Student: A glutamate near the target's C terminus touches both of the binder's first two helices. The target is RNA 2',3'-cyclic phosphodiesterase from Neptuniibacter: MRLFLAIDIPDAIQDQVSELVCPELEQVRWISCQQLHITLVFIGEQPQHRLDEIIEATAETNFEPFPLKLSKIGHFKSGIIWLGVEESEPLKRLQKSLSHKIRSLGIELEQRKFIPHLTLGRCKQLTPEILSKVSTQGLGFETGFNVEAFQLKSSILKANGAEYVTEGEFLPD

The starting design is a 68-residue minibinder: RSLRARFNLAYRRVAIAHGLDSPDEQKALLRHLRRFAKQGPKIEDLTDEEITEHFERTFFAAVAAEAQ

Folding the sequences together gives this model.
């Protein structure tokens, strides 16, 4: 099973973020609203029999609800177009705690800096024209929500993108 | 095993047993999981099997009530 921990985007925020989609940019594969999320930890490929212990370790993580603010269009050189997440100490603490619990199971995680973002779409080749149009569409865009849960998800890669299953959901104290 | 872990086990068992894997079905199950989790201390003495049966029964009762 290909596993990751994420914060799902509330329906009302999905509707607002959908306004950032530029359907005329046919070279961009836009993420469907129902699949919008902020990744906390990429766990990777795990045998199905480890899923219960991953859920148990994840469930030991305590957190209080906290606000997130989403603003500013950005991109990665890999072709990911994203909406930024403003700096959040509670989010950093949650991500660090989750990473620690997953590592305590003997699972190796990437050592990269945590850069929280909401993926909007993916393109094989990001041109200045694409970046200009998406940046113009997102001028002054700002939204936010209160984080009141995070999820363990599995993914199955399909020809038209990933499909996700929620394997568990974790509420605050 | 924490109550959060035990409730997620019940959620997964019911989803698998009834083939509830569509986006709408997952949303309904997760809404029920959130309501169910508020019962915490009252049901902690039950076995995992008893928790799963209680989760299943209350889920389908809620679905039936919403169909009315």
């Amino acid at each position: 099973m290909r596993l990751f921990l994420a914060i799902d985007i509330p329906d009302a925020i999905q509707d607002q973020v959908s306004e950032l989609v530029c359907p005329e940019l046919e070279q961009v594969r836009w993420i469907s609203c129902q699949q919008l999320h902020i990744t906390l930890v990429f766990i990777g490929e795990q045998p199905q029999h480890r899923l219960d212990e991953i859920i148990e370790a994840t469930a030991e993580t305590n957190f209080e609800p906290f606000p997130l603010k989403l603003s500013k269009i950005g991109h990665f050189k890999s072709g990911i177009i994203w909406l930024g997440v403003e700096e959040s100490e509670p989010l950093k603490r949650l991500q660090k705690s989750l990473s620690h619990k997953i590592r305590s199971l003997g699972i190796e995680l990437e050592q990269r800096k945590f850069i929280p973002h909401l993926t909007l779409g993916r393109c094989k080749q990001l041109t200045p024209e694409i970046l200009s149009k998406v940046s113009t569409q997102g001028l002054g865009f700002e939204t936010g929500f209160n984080v009141e849960a995070f999820q363990l998800k599995s993914s199955i890669l399909k020809a038209n993108g990933a499909e996700y299953v929620t394997e568990g959901e974790f509420l605050p104290d | 095993r924490s109550l959060r872990a035990r409730f997620n086990l019940a959620y997964r068992r019911v989803a698998i047993a009834h083939g509830l894997d569509s986006p709408d079905e997952q949303k309904a199950l997760l809404r029920h999981l959130r309501r169910f989790a508020k019962q915490g201390p009252k049901i902690e003495d039950l076995t995992d099997e008893e928790i799963t049966e209680h989760f299943e029964r209350t889920f389908f009762a809620a679905v039936a009530a919403e169909a009315q």

What surrounds that glutamate?

Tutor: That is Glu169, on a target strand running from Tyr164 to Phe170. Beside it, a target helix presents Ile55 and Ala59 along with the acidic Asp52 and Glu56. The binder's first helix spans both elements, while its second lies against the strand. All structures and binding outcomes here are predictions from modeled interfaces, not measurements.

Student: How does Ala5Leu, in the binder's first helix, fare?

Tutor: It is predicted to bind more weakly than the start. Leucine rests on the target's Glu56, as alanine does, and finds no new partner. Meanwhile the binder's Arg1 stops packing on Glu56, and its Arg12 loses a salt bridge to target Glu167, suggesting that leucine unsettles its neighbors. The start remains the current lead.

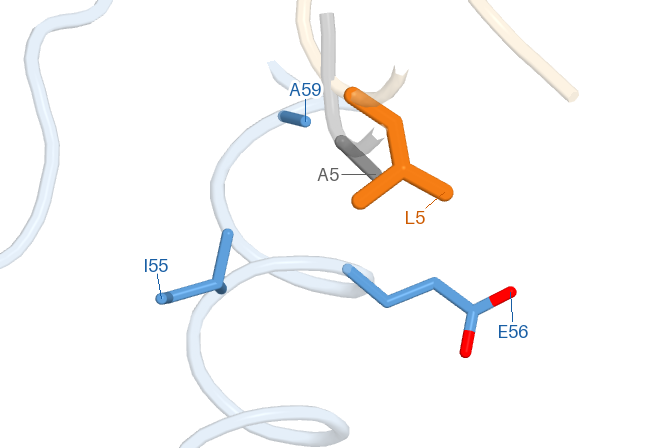
Ala5Leu is shown with the old side chain gray, the new one orange, and target residues Ile55, Glu56 and Ala59 blue. The close-ups each come from a single predicted structure, whose polar contacts are dashed; only those that persist from model to model count as bonds in the text.

Student: What about Asn8Lys, a turn further along?

Tutor: Predicted affinity falls sharply. Asn8 nestles against the target's Ile55 and Gly168 and hydrogen bonds to the Glu169 backbone. With lysine, no reliable binding arrangement emerges. A positive charge looks suited to an acidic site, but this spot probably needs the short amide.

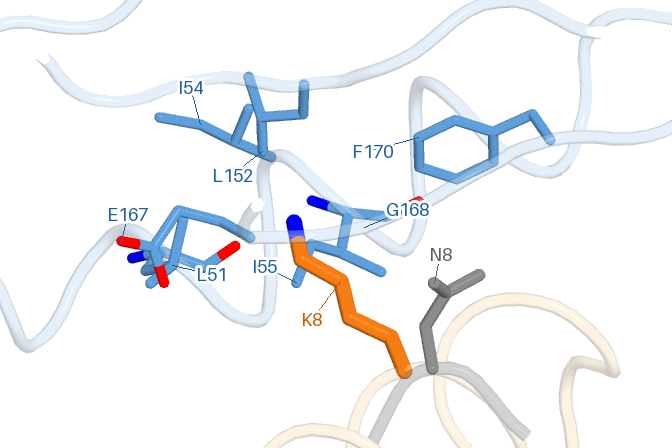
Asn8Lys is overlaid on the earlier design's pose, near target Ile55, Glu167, Gly168 and Phe170.

Student: And Leu33Phe, in the second helix?

Tutor: This candidate is predicted to bind more tightly and becomes the current lead. Leucine only grazes the target's Glu169, whereas phenylalanine packs against both Glu169 and Leu171. The larger ring plausibly reaches nonpolar surface that leucine leaves uncovered. The binder's Tyr11 also gains packing on target Thr166.

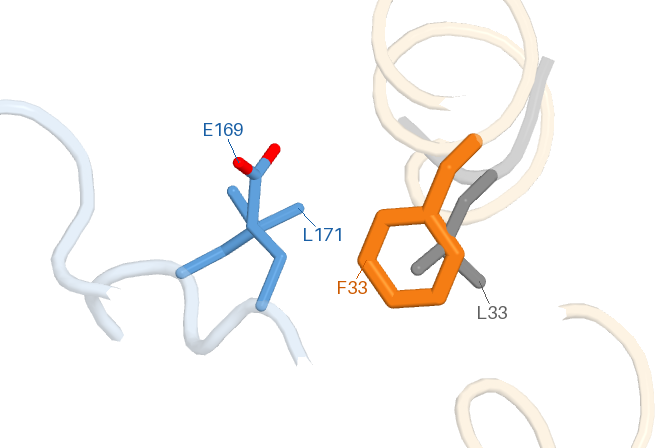
Leu33Phe appears beside target Glu169 and Leu171.

Student: Suppose Leu30Tyr puts another ring on that helix.

Tutor: That is computed to be strongly unfavorable. Leu30 sits against the target's Thr166 and Glu169, and the tyrosine candidate cannot be placed with confidence. Perhaps a rigid ring with a hydroxyl fits poorly so close to the strand.

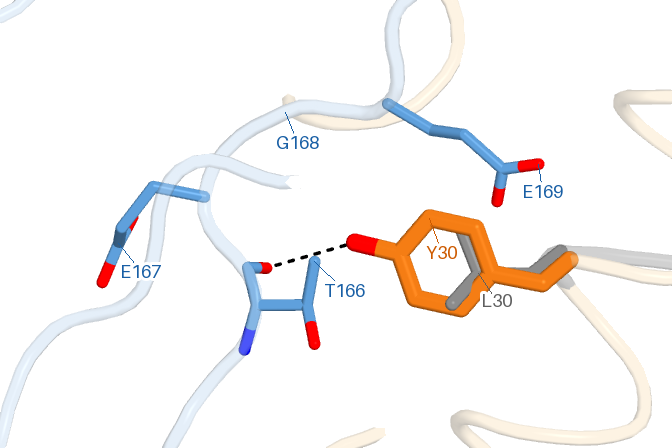
Leu30Tyr is drawn with target residues Thr166 through Glu169.

Student: What happens with Lys27Arg and Leu30Lys together, both in the second helix?

Tutor: The pair gives a poorer predicted binder. Lys27 forms a salt bridge with the target's Asp11, while arginine merely brushes Asp11 and Gln34. Lys30 gains a bridge to target Asp8 and still touches Glu169, but gives up leucine's packing on Thr166. The binder's Tyr11 also loses its hydrogen bond to the Thr166 backbone, and its Arg34 no longer packs on Glu169. The hold on the strand seems looser, though neither mutation can be blamed alone.

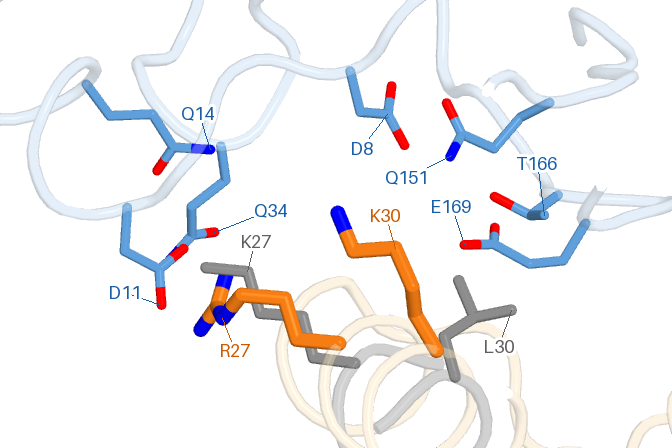
Lys27Arg and Leu30Lys are shown with target residues including Asp8, Asp11, Thr166 and Glu169.

Student: How about Arg4Lys, Ala5Phe and Asn8Gln in the first helix, with Leu29Gln in the second?

Tutor: This candidate is predicted to bind far more weakly, and it has no dependable pose. In the current lead, Arg4 ties into target loops, Ala5 touches the target helix, Asn8 bonds to the strand, and Leu29 has no lasting contact. Lengthening Asn8 could misplace its amide, but the other mutations prevent a firm assignment.

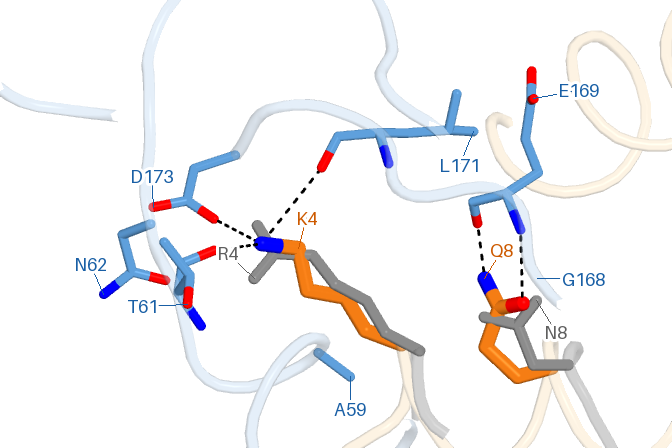
Arg4Lys and Asn8Gln appear among target residues including Ala59, Asn62, Glu169 and Asp173.

Student: And Ala5Phe paired with Tyr11Arg, also in the first helix?

Tutor: Predicted affinity falls a long way. Phe5 extends alanine's contact with target Glu56 to Asp52 and Ile55, while the binder's Asn8 loses its packing on Ile55. Arg11 hydrogen bonds to the target backbone at Thr166 and now Glu167, but lacks tyrosine's packing on Thr166. The ring may matter more than added hydrogen bonding, although this pair doesn't isolate it.

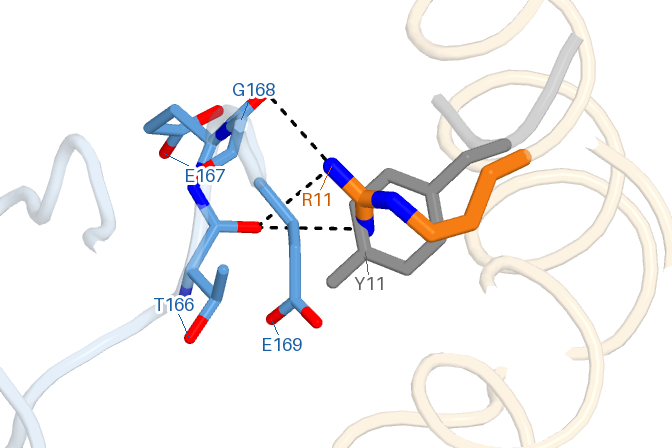
Tyr11Arg is drawn beside target residues Thr166 through Glu169.

Student: What does Arg4Tyr do by itself?

Tutor: It is computed to be unfavorable. Arg4 lies on the target's Ala59, hydrogen bonds to Asn62 and the backbones of Ala59, Thr61 and Leu171, and pairs with Asp173. Tyrosine trades that network for packing on Leu171 and a bond to the Pro172 backbone. The binder's Tyr11 and Arg34 lose packing too. A flexible cation probably suits this cluster of oxygens better.

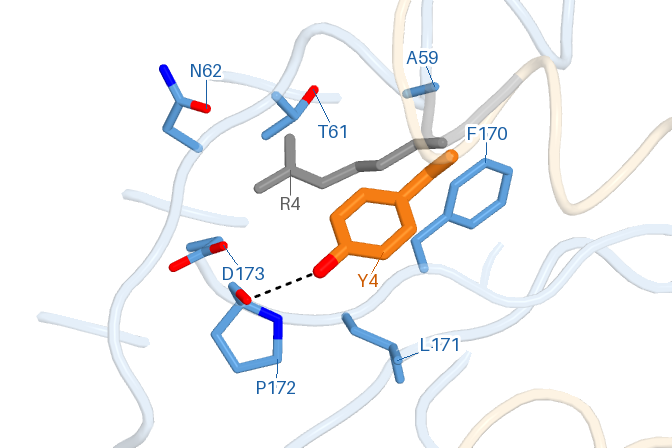
Arg4Tyr is shown with target residues including Ala59, Leu171, Pro172 and Asp173.

Student: How does Asn8Lys fare now that Phe33 is present?

Tutor: Again it makes a much poorer predicted binder, with no trustworthy pose. The ring at position 33 apparently cannot make up for asparagine's fit against the target's Ile55, Gly168 and Glu169 backbone.

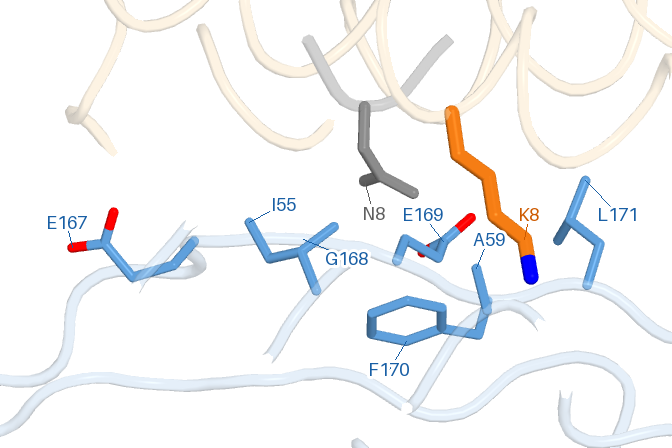
Asn8Lys appears with target residues including Ile55, Gly168, Glu169 and Phe170.

Student: Consider Arg4Lys and Ile16Glu in the first helix, with Leu29Tyr and Phe33Leu in the second.

Tutor: Predicted affinity falls, so the current lead still carries only Leu33Phe. Lys4 keeps most of arginine's contacts but drops the hydrogen bonds to target Ala59 and Asn62. Glu16 only skims target Gln48, and position 29 stays unengaged. Leu33 loses the ring's packing on Glu169 and Leu171, a likely cost given the earlier single mutation. Elsewhere in the binder, Asn8 shifts from target Ile55 to Phe170, Leu9 meets Asp52 and Ile55, and Tyr11 stops packing on Thr166.

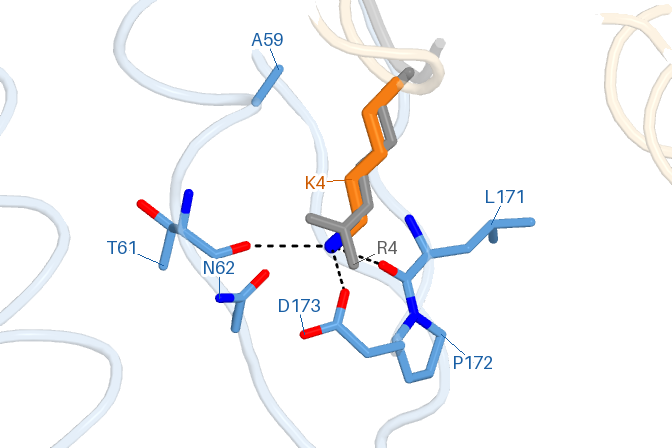
Arg4Lys is drawn near target Ala59, Thr61, Asn62, Leu171 and Asp173.

Student: What about Arg4Lys with Arg34Glu, in the second helix?

Tutor: Predicted affinity rises, and both mutations enter the current lead. Lys4 retains packing on the target's Ala59, bonds to the Thr61 and Leu171 backbones, and the Asp173 salt bridge. Glu34 still lies against target Glu169, but replaces a salt bridge with neighboring negative charges, which would ordinarily repel. The contacts don't explain this gain, and neither mutation can take the credit alone.

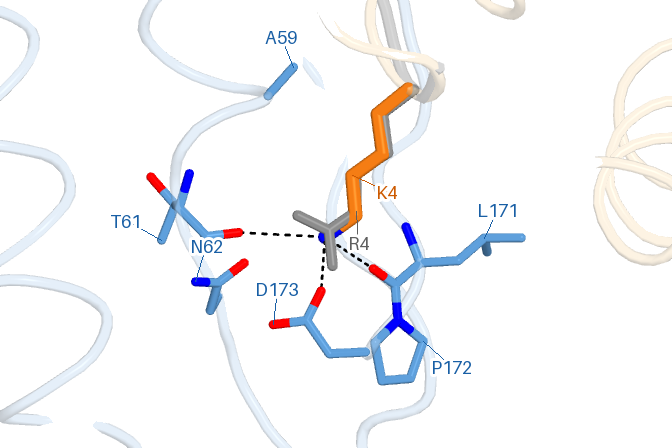
Arg4Lys is shown with target residues including Thr61, Leu171 and Asp173.

Student: And Asn8Phe?

Tutor: It is predicted to bind much more weakly, and no convincing pose emerges. Phenylalanine's side chain cannot hydrogen bond to the target's Glu169 backbone, and it probably crowds the space by Ile55 and Gly168. That fits the results with lysine and glutamine, both also larger than asparagine.

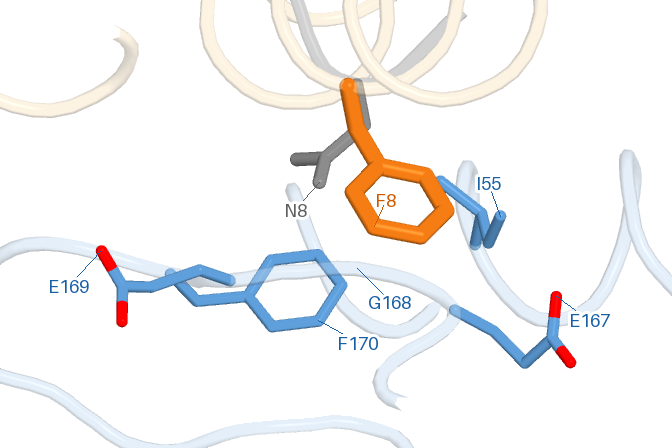
Asn8Phe is overlaid on the earlier design's pose, beside target Ile55 and Glu167 through Phe170.

Student: What comes of Ala5Phe and Phe7Leu in the first helix, plus Glu25Asp and Glu34Arg in the second?

Tutor: This candidate is a better predicted binder and becomes the current lead with all four mutations. Phe5 spreads across the target's Asp52, Ile55 and Glu56, where alanine reaches only Glu56. Arg34 restores the salt bridge to target Glu169 and leans on Leu171. Binder positions 7 and 25 make no persistent contact before or after, and Arg1 loses its bridge to Glu56. Broader packing and restored charge pairing are plausible contributors, but their effects aren't separated.

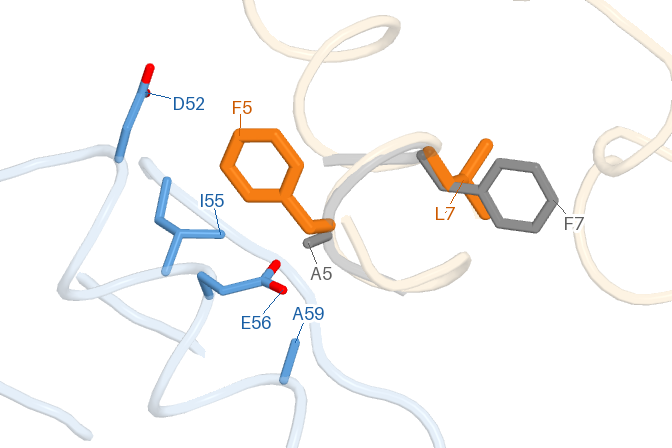
Ala5Phe and Phe7Leu appear with target Asp52, Ile55, Glu56 and Ala59.

Student: How about Tyr11Leu and Phe33Leu, with Lys42Gly in a binder loop and His54Ala in the third helix?

Tutor: The combination is computed to be highly unfavorable. Leu11 loses both tyrosine's hydrogen bond and its packing at target Thr166. Leu33 touches Glu169 but no longer Leu171, and the binder's Arg12 stops packing on Glu167. Positions 42 and 54 have no stable target contact either way. Removing both rings from the strand is the likeliest cause, though effects on the binder's fold are possible.

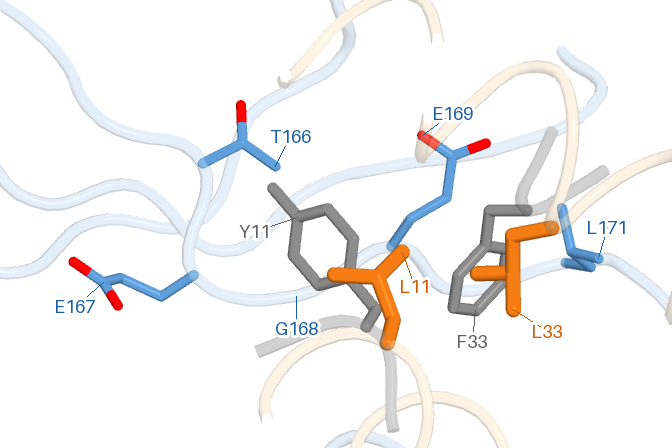
Tyr11Leu and Phe33Leu are drawn with target Thr166 through Glu169 and Leu171.

Student: And Arg1Lys, in the binder's N-terminal loop?

Tutor: Predicted affinity is essentially unchanged, so the current lead keeps Arg1. Arginine now hardly reaches the target's Glu56, while lysine packs against it and forms a salt bridge. An ion pair at a presumably mobile, water-exposed chain end may be worth little.

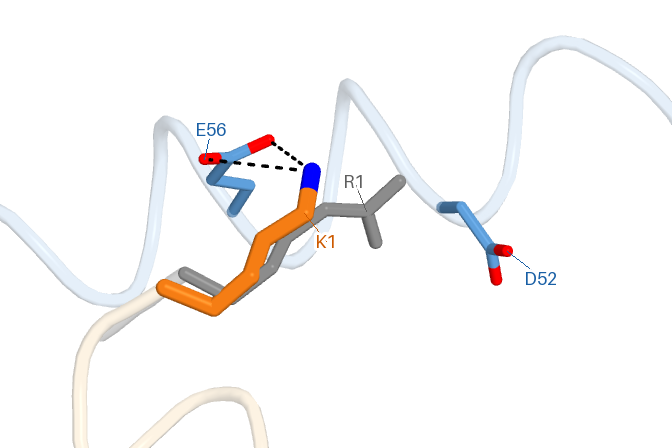
Arg1Lys is shown beside target Asp52 and Glu56.

Student: Which candidate ranks highest overall?

Tutor: The one carrying Arg4Lys, Ala5Phe, Phe7Leu, Glu25Asp and Leu33Phe, with arginine back at position 34. It is predicted to bind far more tightly than the start, with a confidently modeled interface: RSLKFRLNLAYRRVAIAHGLDSPDDQKALLRHFRRFAKQGPKIEDLTDEEITEHFERTFFAAVAAEAQ

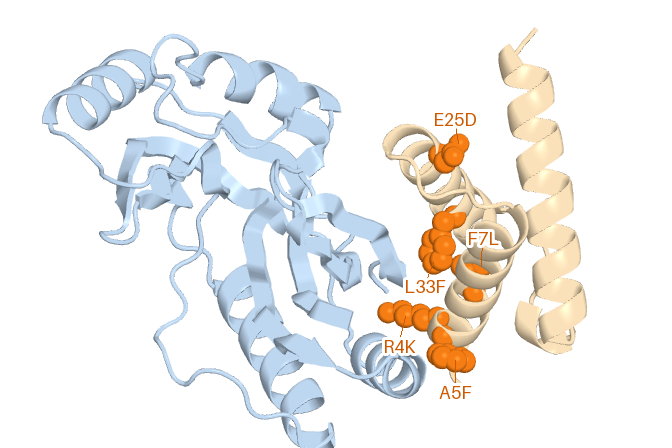
The final complex has the target pale blue and the binder pale orange, with side chains that differ from the start as orange spheres.

Student: So what does this target want from a binder?

Tutor: The predictions favor close packing and backbone hydrogen bonds along the target strand. That means a small amide at binder position 8 for the Glu169 backbone, tyrosine at 11 for Thr166, leucine at 30 against Thr166 and Glu169, and phenylalanine at 33 reaching Leu171. The binder's Gln26, never varied, adds further bonds to the strand's backbone.

Around this core, the best predicted binder pairs its Lys4, Arg12, Lys27 and Arg34 with the target's Asp173, Asp52, Asp11 and Glu169, respectively. Position 4 accepts lysine or arginine, while the case for a cation at 34 is less clear, since glutamate there also appears in an improved candidate. Phe5 covers the target helix, though its support comes only from a combination.

The predictions disfavor larger residues at 8, tyrosine at 4 or 30, leucine at 5, and combinations that put lysine at 30 or remove the rings at 11 or 33. Even on this acidic surface, they favor keeping a snug fit over trading it for more positive charge.